# Sequence changes in a minibinder against an amidohydrolase-related protein

A phenylalanine on a surface loop marks this site, with a histidine and a second phenylalanine nearby and arginines to one side. The target is an amidohydrolase-related domain-containing protein from the Terrabacteria group, and the design is a 93-residue minibinder. All structures and effects described here are computed, and none has been confirmed by experiment.

Target sequence: MIVDCEIYYHGPNEPVGGRVFEVEQLDALCREAGIDKAVLMPAPTFSPRNRLVAEALASAERVRARFVGCALVNPHFGDAAVGELERAVKEWGFRAAKLMPTLHAVNLVGQVAHAAMRKARELGIPVTIHSAGSPAHPLEIGVLAEAFPDVPVIMDHMGYRNHVGAAIAAAKGAPNLYLMTTAVMEPHCIQDAVREIGAHRVVFGSNGPAVRPSTQILVIKQAELAPADERKVLGENAARLLRL

Starting binder: SRIEKVINYALKKEGLDFKIVSLDQLSQVIYLEDGIPVIARVFKAVVRRGDEELQVIVKESIKEDRITFEVQILLPNEVGDAIELFVDWSEVQ

Predicted structure:
Amino acid sequence: MIVDCEIYYHGPNEPVGGRVFEVEQLDALCREAGIDKAVLMPAPTFSPRNRLVAEALASAERVRARFVGCALVNPHFGDAAVGELERAVKEWGFRAAKLMPTLHAVNLVGQVAHAAMRKARELGIPVTIHSAGSPAHPLEIGVLAEAFPDVPVIMDHMGYRNHVGAAIAAAKGAPNLYLMTTAVMEPHCIQDAVREIGAHRVVFGSNGPAVRPSTQILVIKQAELAPADERKVLGENAARLLRL
Amino acid sequence: SRIEKVINYALKKEGLDFKIVSLDQLSQVIYLEDGIPVIARVFKAVVRRGDEELQVIVKESIKEDRITFEVQILLPNEVGDAIELFVDWSEVQ
């Protein structure tokens, strides 16, 4: 079972690389790559467009057979953001939340993200967090993960470019922290993560449709992991975290 | 302040005859975008017309010599119902 933890839906009117990807085109990318399930997120905006994903999931059973929703959360919207996260999970069947500290100008070390984290804990869902340099540095994500040990935290991009070492270090300090392969282009970074924190804490993400999901699978295969470890990374961990 | 001027500009552009009654800075971060420093600040305002109140969330972004704003005028009940404006400081008098 292969699970892609990160695919973006831009809606019917916003092209990506000159092409509009409706849910049918996103499903075709999944079939091409052999992906059984994928997490569908709204394209990142300051005011999250979670209803766009909810409407896509509601449109057909075949869409829900492939995709589960992830709610983008901007904590600056306060109770409205927390309320929408609860609605997304309870009414729309979403199974994850996403924080974007850089896009939303959020300091993860402070208190502003805590209401969203408490709601995720109550709802029993993982939280994916975009990572790069500050304000989305792996060590800052680690601090938030340590404050919420009952919430699985998924570090998107594994520290992105220059912070892979910090991502691994943060994950060693926080057992609930997982590393996601989105935008990782060097197979040895995946090998290092598996060696240092175990295959059970590494998950696959592609950043589709901007990155073809099959391309990111190829990077993971080039890490030449043991077959059992590769199965964990490609899908088994995500299936467990997302209750698929 | 720049933020008050931008909020008033956005309200006028949308035909909303509301007055600012409070303004608070929620955050400030500094990050690199393609190697270029960006200073981002987020503000929350309350605006009022009679008994009617709305919240306005503003993200100010300063990159090199350009100042831009993402203005969200929240309608009751949901994040997805906000009126959204992108404002370049150069457009504000």
């Amino acid at each position: 079972m292969i699970v892609d933890c990160e695919i973006y839906y831009h809606g019917p009117n916003e092209p990506v690389g000159g092409r509009v990807f409706e849910v049918e085109q996103l499903d075709a990318l999944c079939r091409e790559a052999g992906i059984d399930k994928a997490v569908l997120m709204p394209a990142p905006t300051f005011s999250p467009r979670n209803r766009l994903v909810a409407e896509a999931l509601a449109s057909a059973e075949r869409v829900r057979a492939r995709f589960v929703g992830c709610a983008l959360v901007n904590p600056h919207f306060g109770d409205a953001a927390v309320g929408e996260l609860e609605r997304a999970v309870k009414e729309w069947g979403f199974r994850a939340a996403k924080l974007m500290p850089t896009l939303h100008a959020v300091n993860l070390v402070g208190q502003v993200a805590h209401a969203a984290m408490r709601k995720a804990r109550e709802l029993g869902i993982p939280v994916t967090i975009h990572s790069a340099g500050s304000p989305a540095h792996p060590l800052e994500i680690g601090v938030l993960a340590e404050a919420f040990p009952d919430v699985p935290v998924i570090m998107d991009h594994m520290g992105y470019r220059n912070h892979v070492g910090a991502a691994i270090a943060a994950a060693k300090g926080a057992p609930n922290l997982y590393l996601m392969t989105t935008a990782v282009m060097e197979p040895h970074c995946i090998q290092d993560a598996v060696r240092e924190i175990g295959a059970h804490r590494v998950v696959f993400g592609s950043n589709g449709p901007a990155v073809r999901p099959s391309t990111q699978i190829l990077v993971i295969k080039q890490a030449e992991l043991a077959p059992a470890d590769e199965r964990k990374v490609l899908g088994e961990n995500a299936a467990r975290l997302l209750r698929l | 302040s720049r933020i008050e001027k931008v909020i008033n500009y956005a309200l006028k552009k949308e035909g909303l005859d509301f007055k600012i009654v409070s303004l608070d800075q929620l955050s400030q971060v500094i990050y690199l975008e393609d190697g270029i420093p960006v200073i981002a600040r987020v503000f929350k305002a309350v605006v009022r017309r009679g008994d009617e109140e709305l919240q306005v969330i503003v993200k100010e972004s300063i990159k090199e010599d350009r100042i831009t704003f993402e203005v969200q005028i929240l309608l009751p009940n949901e994040v997805g119902d906000a009126i959204e404006l992108f404002v370049d400081w150069s457009e504000v008098q």

The binder lays a β-sheet over target Phe46, His76 and Phe77, with its first strand reaching target Thr102, Ala105 and Pro135. The loop after its fourth strand meets target Arg51 and Arg87. Each trial makes two changes to the parent sequence, meaning the best binder so far.

1. Lys59Glu and Glu70Asp alter the third and fourth strands. The lysine lies against target Phe46 and hydrogen-bonds to the backbone of target Leu103, while the glutamate only grazes Phe46. The pair greatly weakens predicted binding, and no reliable pose emerges. A carboxylate probably suits that backbone poorly, though the shorter acid at 70 may contribute.

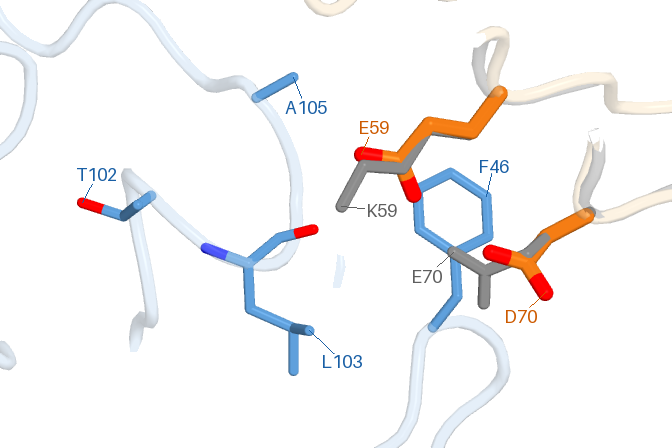
Lys59Glu and Glu70Asp near target Phe46 and Leu103, with old side chains gray, new ones orange and target residues blue. Throughout, dashed lines are the polar contacts of just the one model drawn; the discussion ignores those that don't recur across predictions.

2. Leu26Phe replaces a first-strand contact with target His76, and Asp81Asn neutralizes a loop residue salt-bridged to target Arg51. The mutant should bind far less avidly than the parent sequence. Neither new residue keeps a stable contact, and binder Val42 leaves target Phe46. The ring may fit badly where leucine sat, but its effect is not separated from the lost charge.

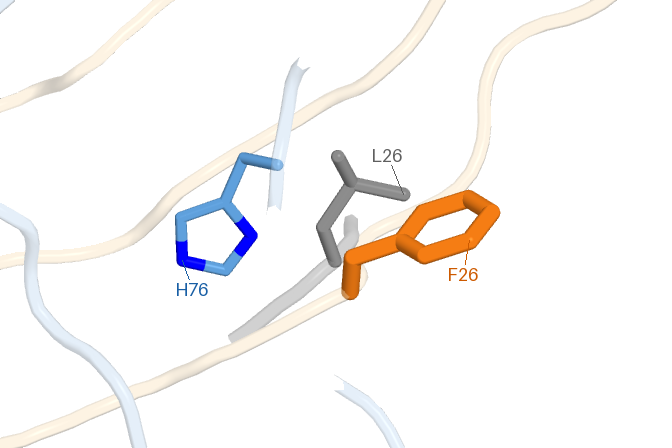
Leu26Phe beside target His76.

3. Glu78Gln and Glu84Gln remove two binder charges. The first, in the loop, pairs with target Arg51 and Arg87 but sits near the target's own Glu84; the second, on strand five, brushes target Ser47. Neither parent nor variant is predicted to bind appreciably better, so the parent stays. Gln78 loses the salt bridges, and Gln84 still brushes the serine. Relief of repulsion may offset the lost attraction.

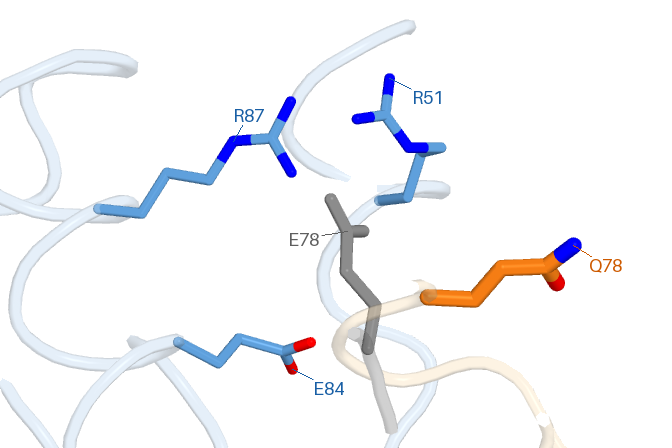
Glu78Gln with target Arg51, Glu84 and Arg87.

4. Ile30Pro alters a first-strand residue at the fringe of target Ser134 and Pro135, and Val42Asn a second-strand residue resting on target Phe46 and His76. Predicted binding falls sharply, with no trustworthy placement of the binder. Proline could disrupt the strand, and asparagine puts an amide against aromatic rings; either might be responsible.

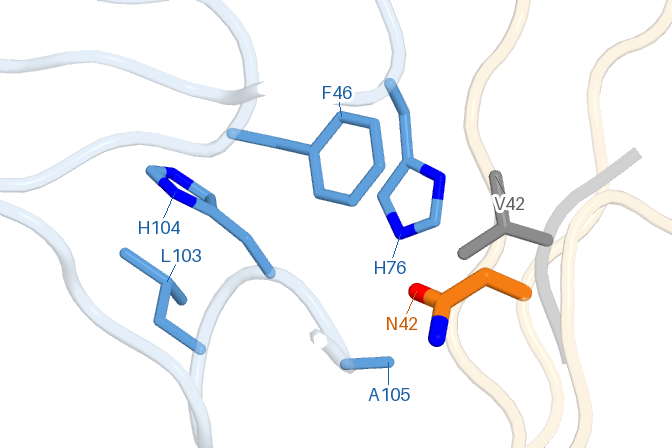
Val42Asn among target Phe46, His76 and His104.

5. Asp65Glu lengthens a loop residue with no lasting target contact, while Asp81Gly removes a side chain paired with target Arg51. On this prediction, binding would be about the same, and neither change is kept. Neither new residue engages the target, which suggests that this salt bridge is dispensable and points to Leu26Phe as the likelier problem in trial 2.

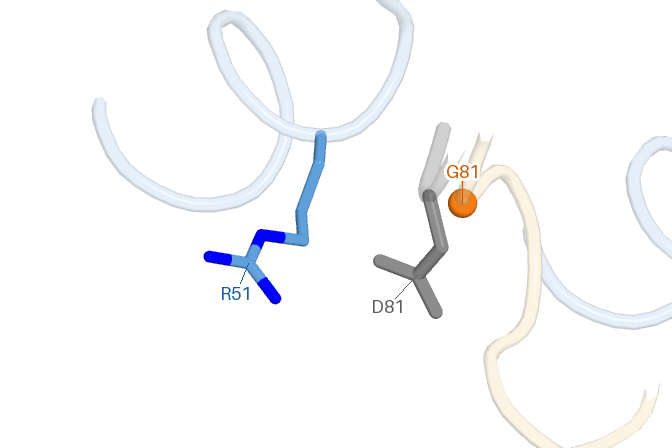
Asp81Gly beside target Arg51.

6. Ile30Val trims a residue skimming target Ser134 and Pro135, and Ala40Gln enlarges a second-strand residue just reaching target Ala105. Together they are predicted to reduce affinity. Val30 still skims Ser134 and Gln40 now presses on Ala105, but binder Val42 loses target Phe46. The polar glutamine may disturb the packing next to it.

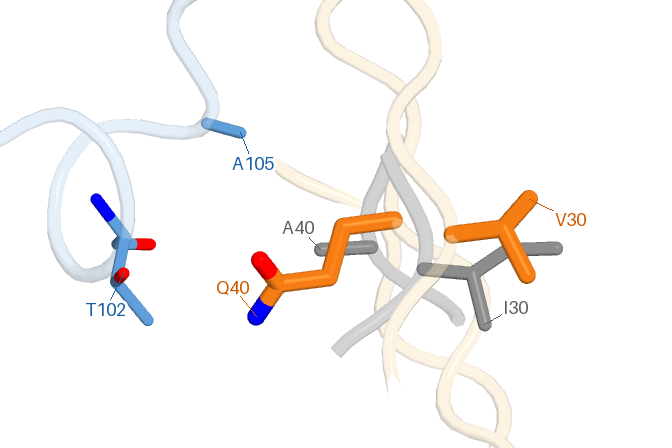
Ala40Gln and Ile30Val with target Thr102 and Ala105.

7. Ala40Gly removes the methyl near target Ala105, and Ile57Ser replaces a third-strand side chain that leans on target Phe46. Modelled binding weakens severely, leaving no dependable pose. Loss of nonpolar cover for the ring is a plausible cause, although glycine could also loosen the sheet.

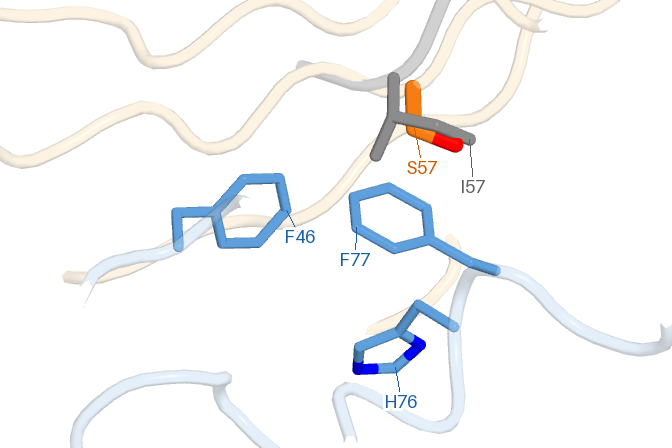
Ile57Ser with target Phe46, His76 and Phe77.

8. Ala40Met extends the residue beside target Ala105, while Lys59Ala shortens the one touching target Phe46 and the Leu103 backbone. The mutant is expected to bind much as the parent sequence does and is not adopted. The hydrogen bond goes, but Ala59 still meets Phe46, and Met40 covers both Phe46 and Ala105. Methionine may compensate for the lysine, which is not essential in this combination.

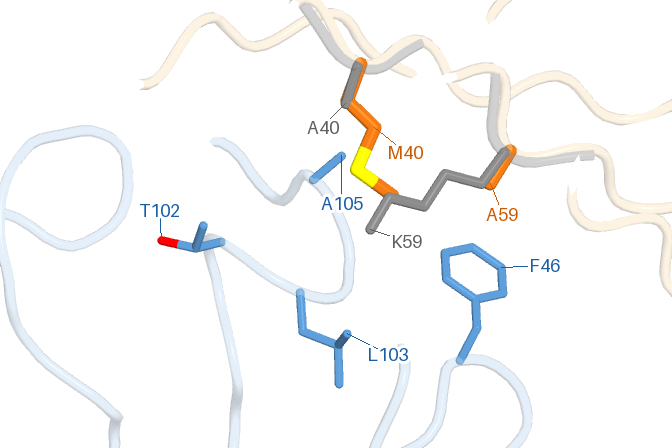
Lys59Ala and Ala40Met with target Phe46, Leu103 and Ala105.

9. Leu26Tyr changes the contact with target His76. Val79Leu changes a loop residue that nestles against target Phe77 and Ala80 and bonds through its backbone to target Ser47. Of the two sequences, the parent is the better predicted binder. Tyr26 hardly reaches His76, and Leu79 trades the valine's contacts for target Arg51, while binder Lys44 gains a hydrogen bond to the His76 backbone. The larger side chains seem to shift the binder's seating.

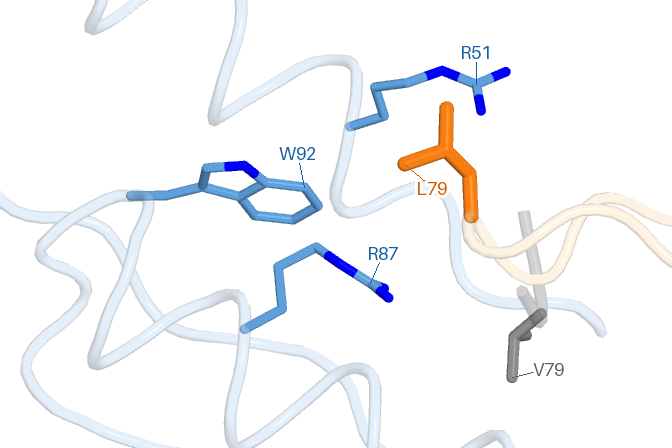
Val79Leu with target Arg51, Arg87 and Trp92.

10. Gln28Glu alters a first-strand residue grazing target Asn107, and Gly80Ser adds a side chain where the loop lightly touches target Pro48 and Glu84. Predicted binding increases, and this variant becomes the parent sequence. Glu28 remains peripheral, whereas Ser80 rests on target Arg51 and hydrogen-bonds to target Glu84. The small hydroxyl is an attractive explanation, though neither change is tested alone.

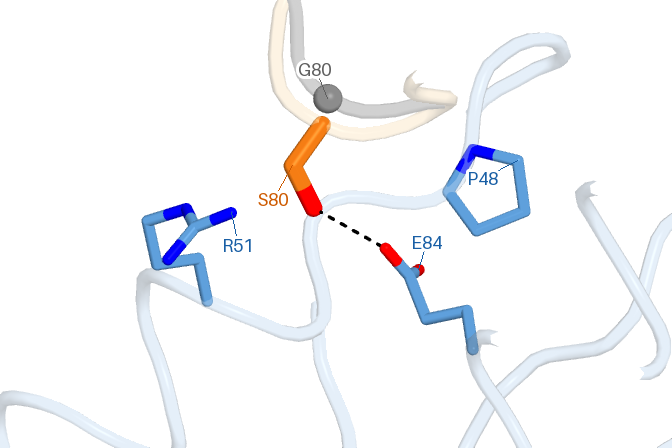
Gly80Ser with target Pro48, Arg51 and Glu84.

11. Val42Asn, at the contact with target Phe46 and His76, now accompanies Glu78Ile, which removes the parent's salt bridge to target Arg87. On this prediction, binding would be much weaker. Asn42 keeps His76 and bonds to the backbone of target His104 but loses Phe46, and Ile78 only brushes target Arg51. New first-strand contacts do not make up the difference. Since trial 3 tolerates losing the charge at 78, suspicion falls mainly on the asparagine.

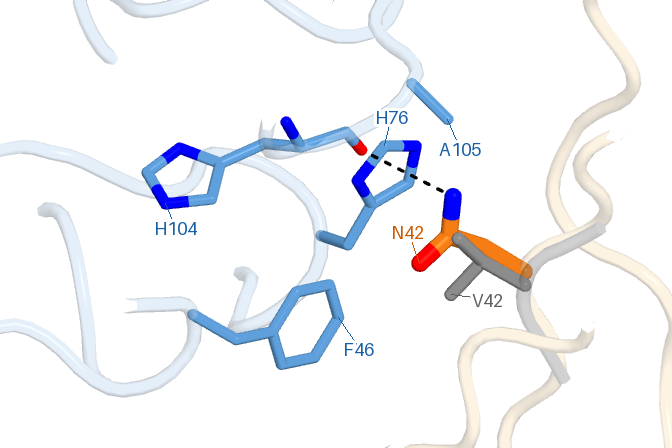
Val42Asn with target Phe46, His76, His104 and Ala105.

12. Ile39Thr changes a second-strand residue with no persistent target contact, and Asn77Asp a loop residue at the edge of target Ala80. They are predicted to roughly preserve affinity, and the parent stands. Neither new side chain holds a contact, consistent with both positions lying outside the working interface.

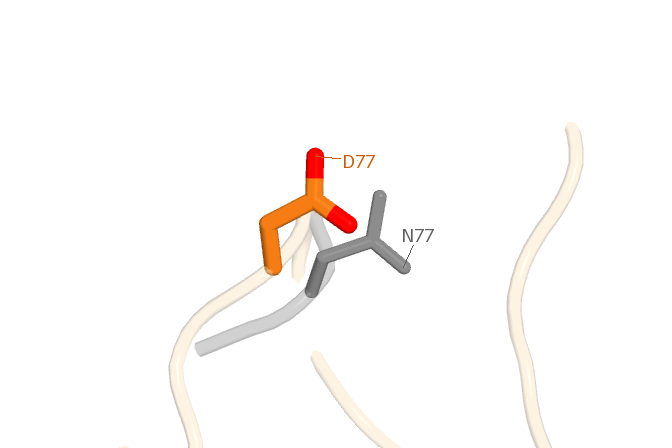
Asn77Asp, with no target residue close enough to draw.

13. Val42Leu enlarges the residue against target Phe46 and His76, and Glu84Ser shortens one that now lies on target Ser47. The pair markedly weakens predicted binding. Leu42 keeps both rings and adds target Ala105, while Ser84 loses contact. The contacts alone do not explain so large a drop; leucine may crowd a space shaped for valine, or the lost fifth-strand contact may matter.

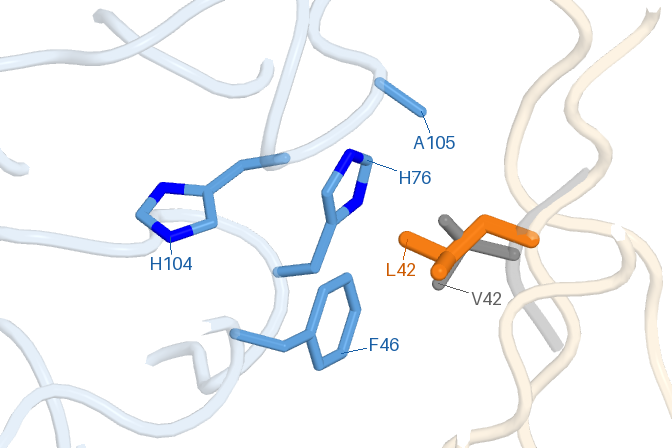
Val42Leu with target Phe46, His76 and Ala105.

14. Ala40Lys and Val42Gln replace second-strand neighbours, the first close to target Ala105 and the second seated on target Phe46 and His76. The mutant is expected to bind far less avidly than the parent sequence. No convincing pose is found. Burying a charge and an amide against this largely nonpolar patch is probably costly.

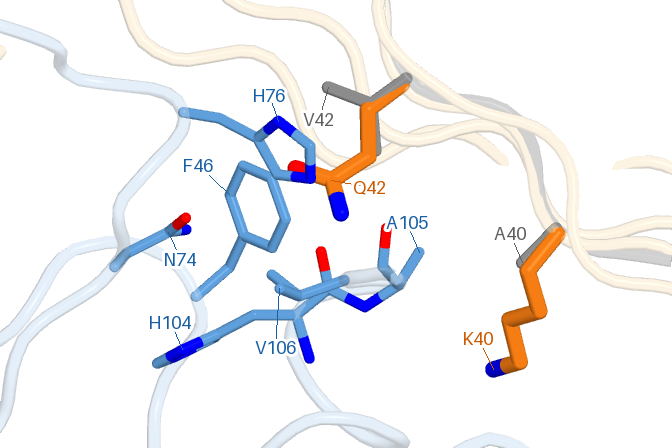
Val42Gln and Ala40Lys near target Phe46, His76 and Ala105.

15. Phe18Tyr, in a loop, and Arg49Lys, on strand two, change binder residues that have no regular partner on the target. Neither sequence emerges as the better predicted binder, so the parent is retained. The replacements also stay clear of the target, which presumably explains the lack of effect.

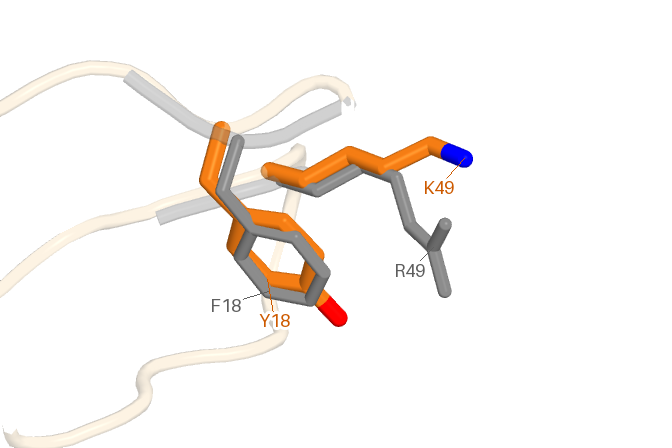
Phe18Tyr and Arg49Lys, with no target residue near enough to show.

16. Gln72Ala shortens a fourth-strand residue lying across target Phe46 and Phe77, and Leu75Lys changes a loop residue without a stable contact. Computed binding increases, and both changes enter the parent sequence. Ala72 retains Phe77, and Lys75 stays off the target. Binder Glu70 now packs against Phe46, while binder Val79 and Ser80 gain contacts with target Glu84. Removing the amide may let sheet and loop settle closer, although the lysine could contribute indirectly.

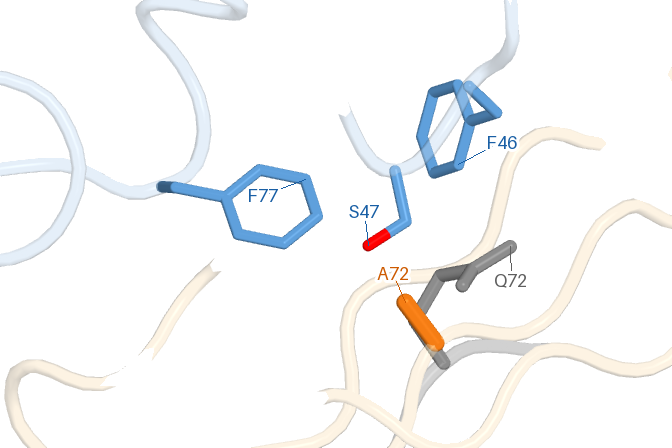
Gln72Ala with target Phe46, Ser47 and Phe77.

17. Val29Thr alters a first-strand contact with target Ala105 and Pro135. Val79Ile enlarges the loop residue bonded to target Ser47 and surrounded by target Pro48, Phe77, Ala80 and Glu84. Predicted binding is essentially no different, and the parent stays. Thr29 keeps both partners; Ile79 keeps Phe77 and Ala80, loses the others and adds target Ala81. Retaining valine's β-branched shape may be why both are tolerated.

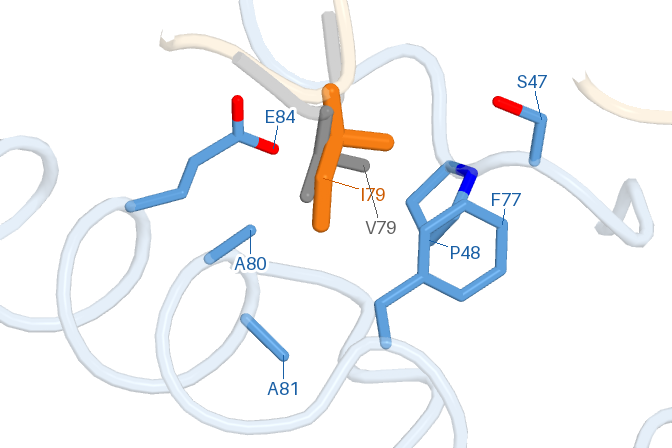
Val79Ile with target Ser47, Phe77, Ala80 and Ala81.

18. Leu74Gly removes a fourth-strand side chain touching target Phe77, and Ser80Thr adds a methyl to the residue hydrogen-bonded to target Arg51 and Glu84. The pair is predicted to preserve affinity, more or less, and is not carried forward. Gly74 loses contact, but Thr80 also reaches target Arg49 and Asn50, and binder Glu84 meets target Phe46. These gains may balance the loss.

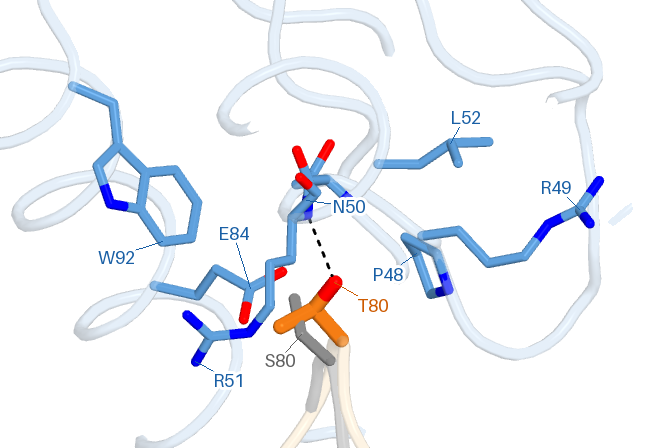
Ser80Thr with target Arg49, Asn50, Arg51 and Glu84.

The best design is the variant from trial 16. It carries Gln28Glu, Gln72Ala, Leu75Lys and Gly80Ser, has a confidently modelled interface, and is predicted to bind far better than the start.

Final binder: SRIEKVINYALKKEGLDFKIVSLDQLSEVIYLEDGIPVIARVFKAVVRRGDEELQVIVKESIKEDRITFEVAILKPNEVSDAIELFVDWSEVQ

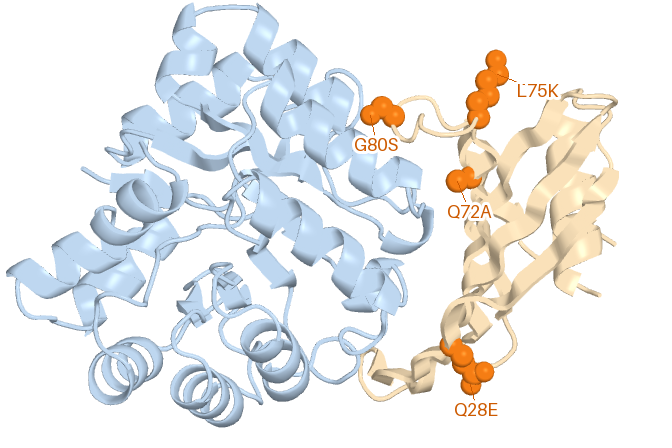
The final complex, with the target pale blue, the binder pale orange and side chains that differ from the start as orange spheres.

The predictions favor a closely fitting, mostly nonpolar sheet over target Phe46, His76 and Phe77. On the binder, that means leucine at 26, valine at 42 and isoleucine at 57, with a small residue at 72. Binder position 59 works as lysine, reaching the target backbone, or as alanine when methionine occupies 40. A compact β-branched residue at 29 covers target Ala105 and Pro135.

In the binder loop, they favor valine or isoleucine at 79 and a small hydroxyl side chain at 80, against target Arg51 and Glu84. The salt bridges from binder 78 and 81 each appear expendable. The things to avoid, all inferred from paired changes, are aromatic rings at 26, polar or larger residues at 42, glycine or long polar side chains at 40, serine at 57, an acid at 59, leucine at 79 and proline in the first strand.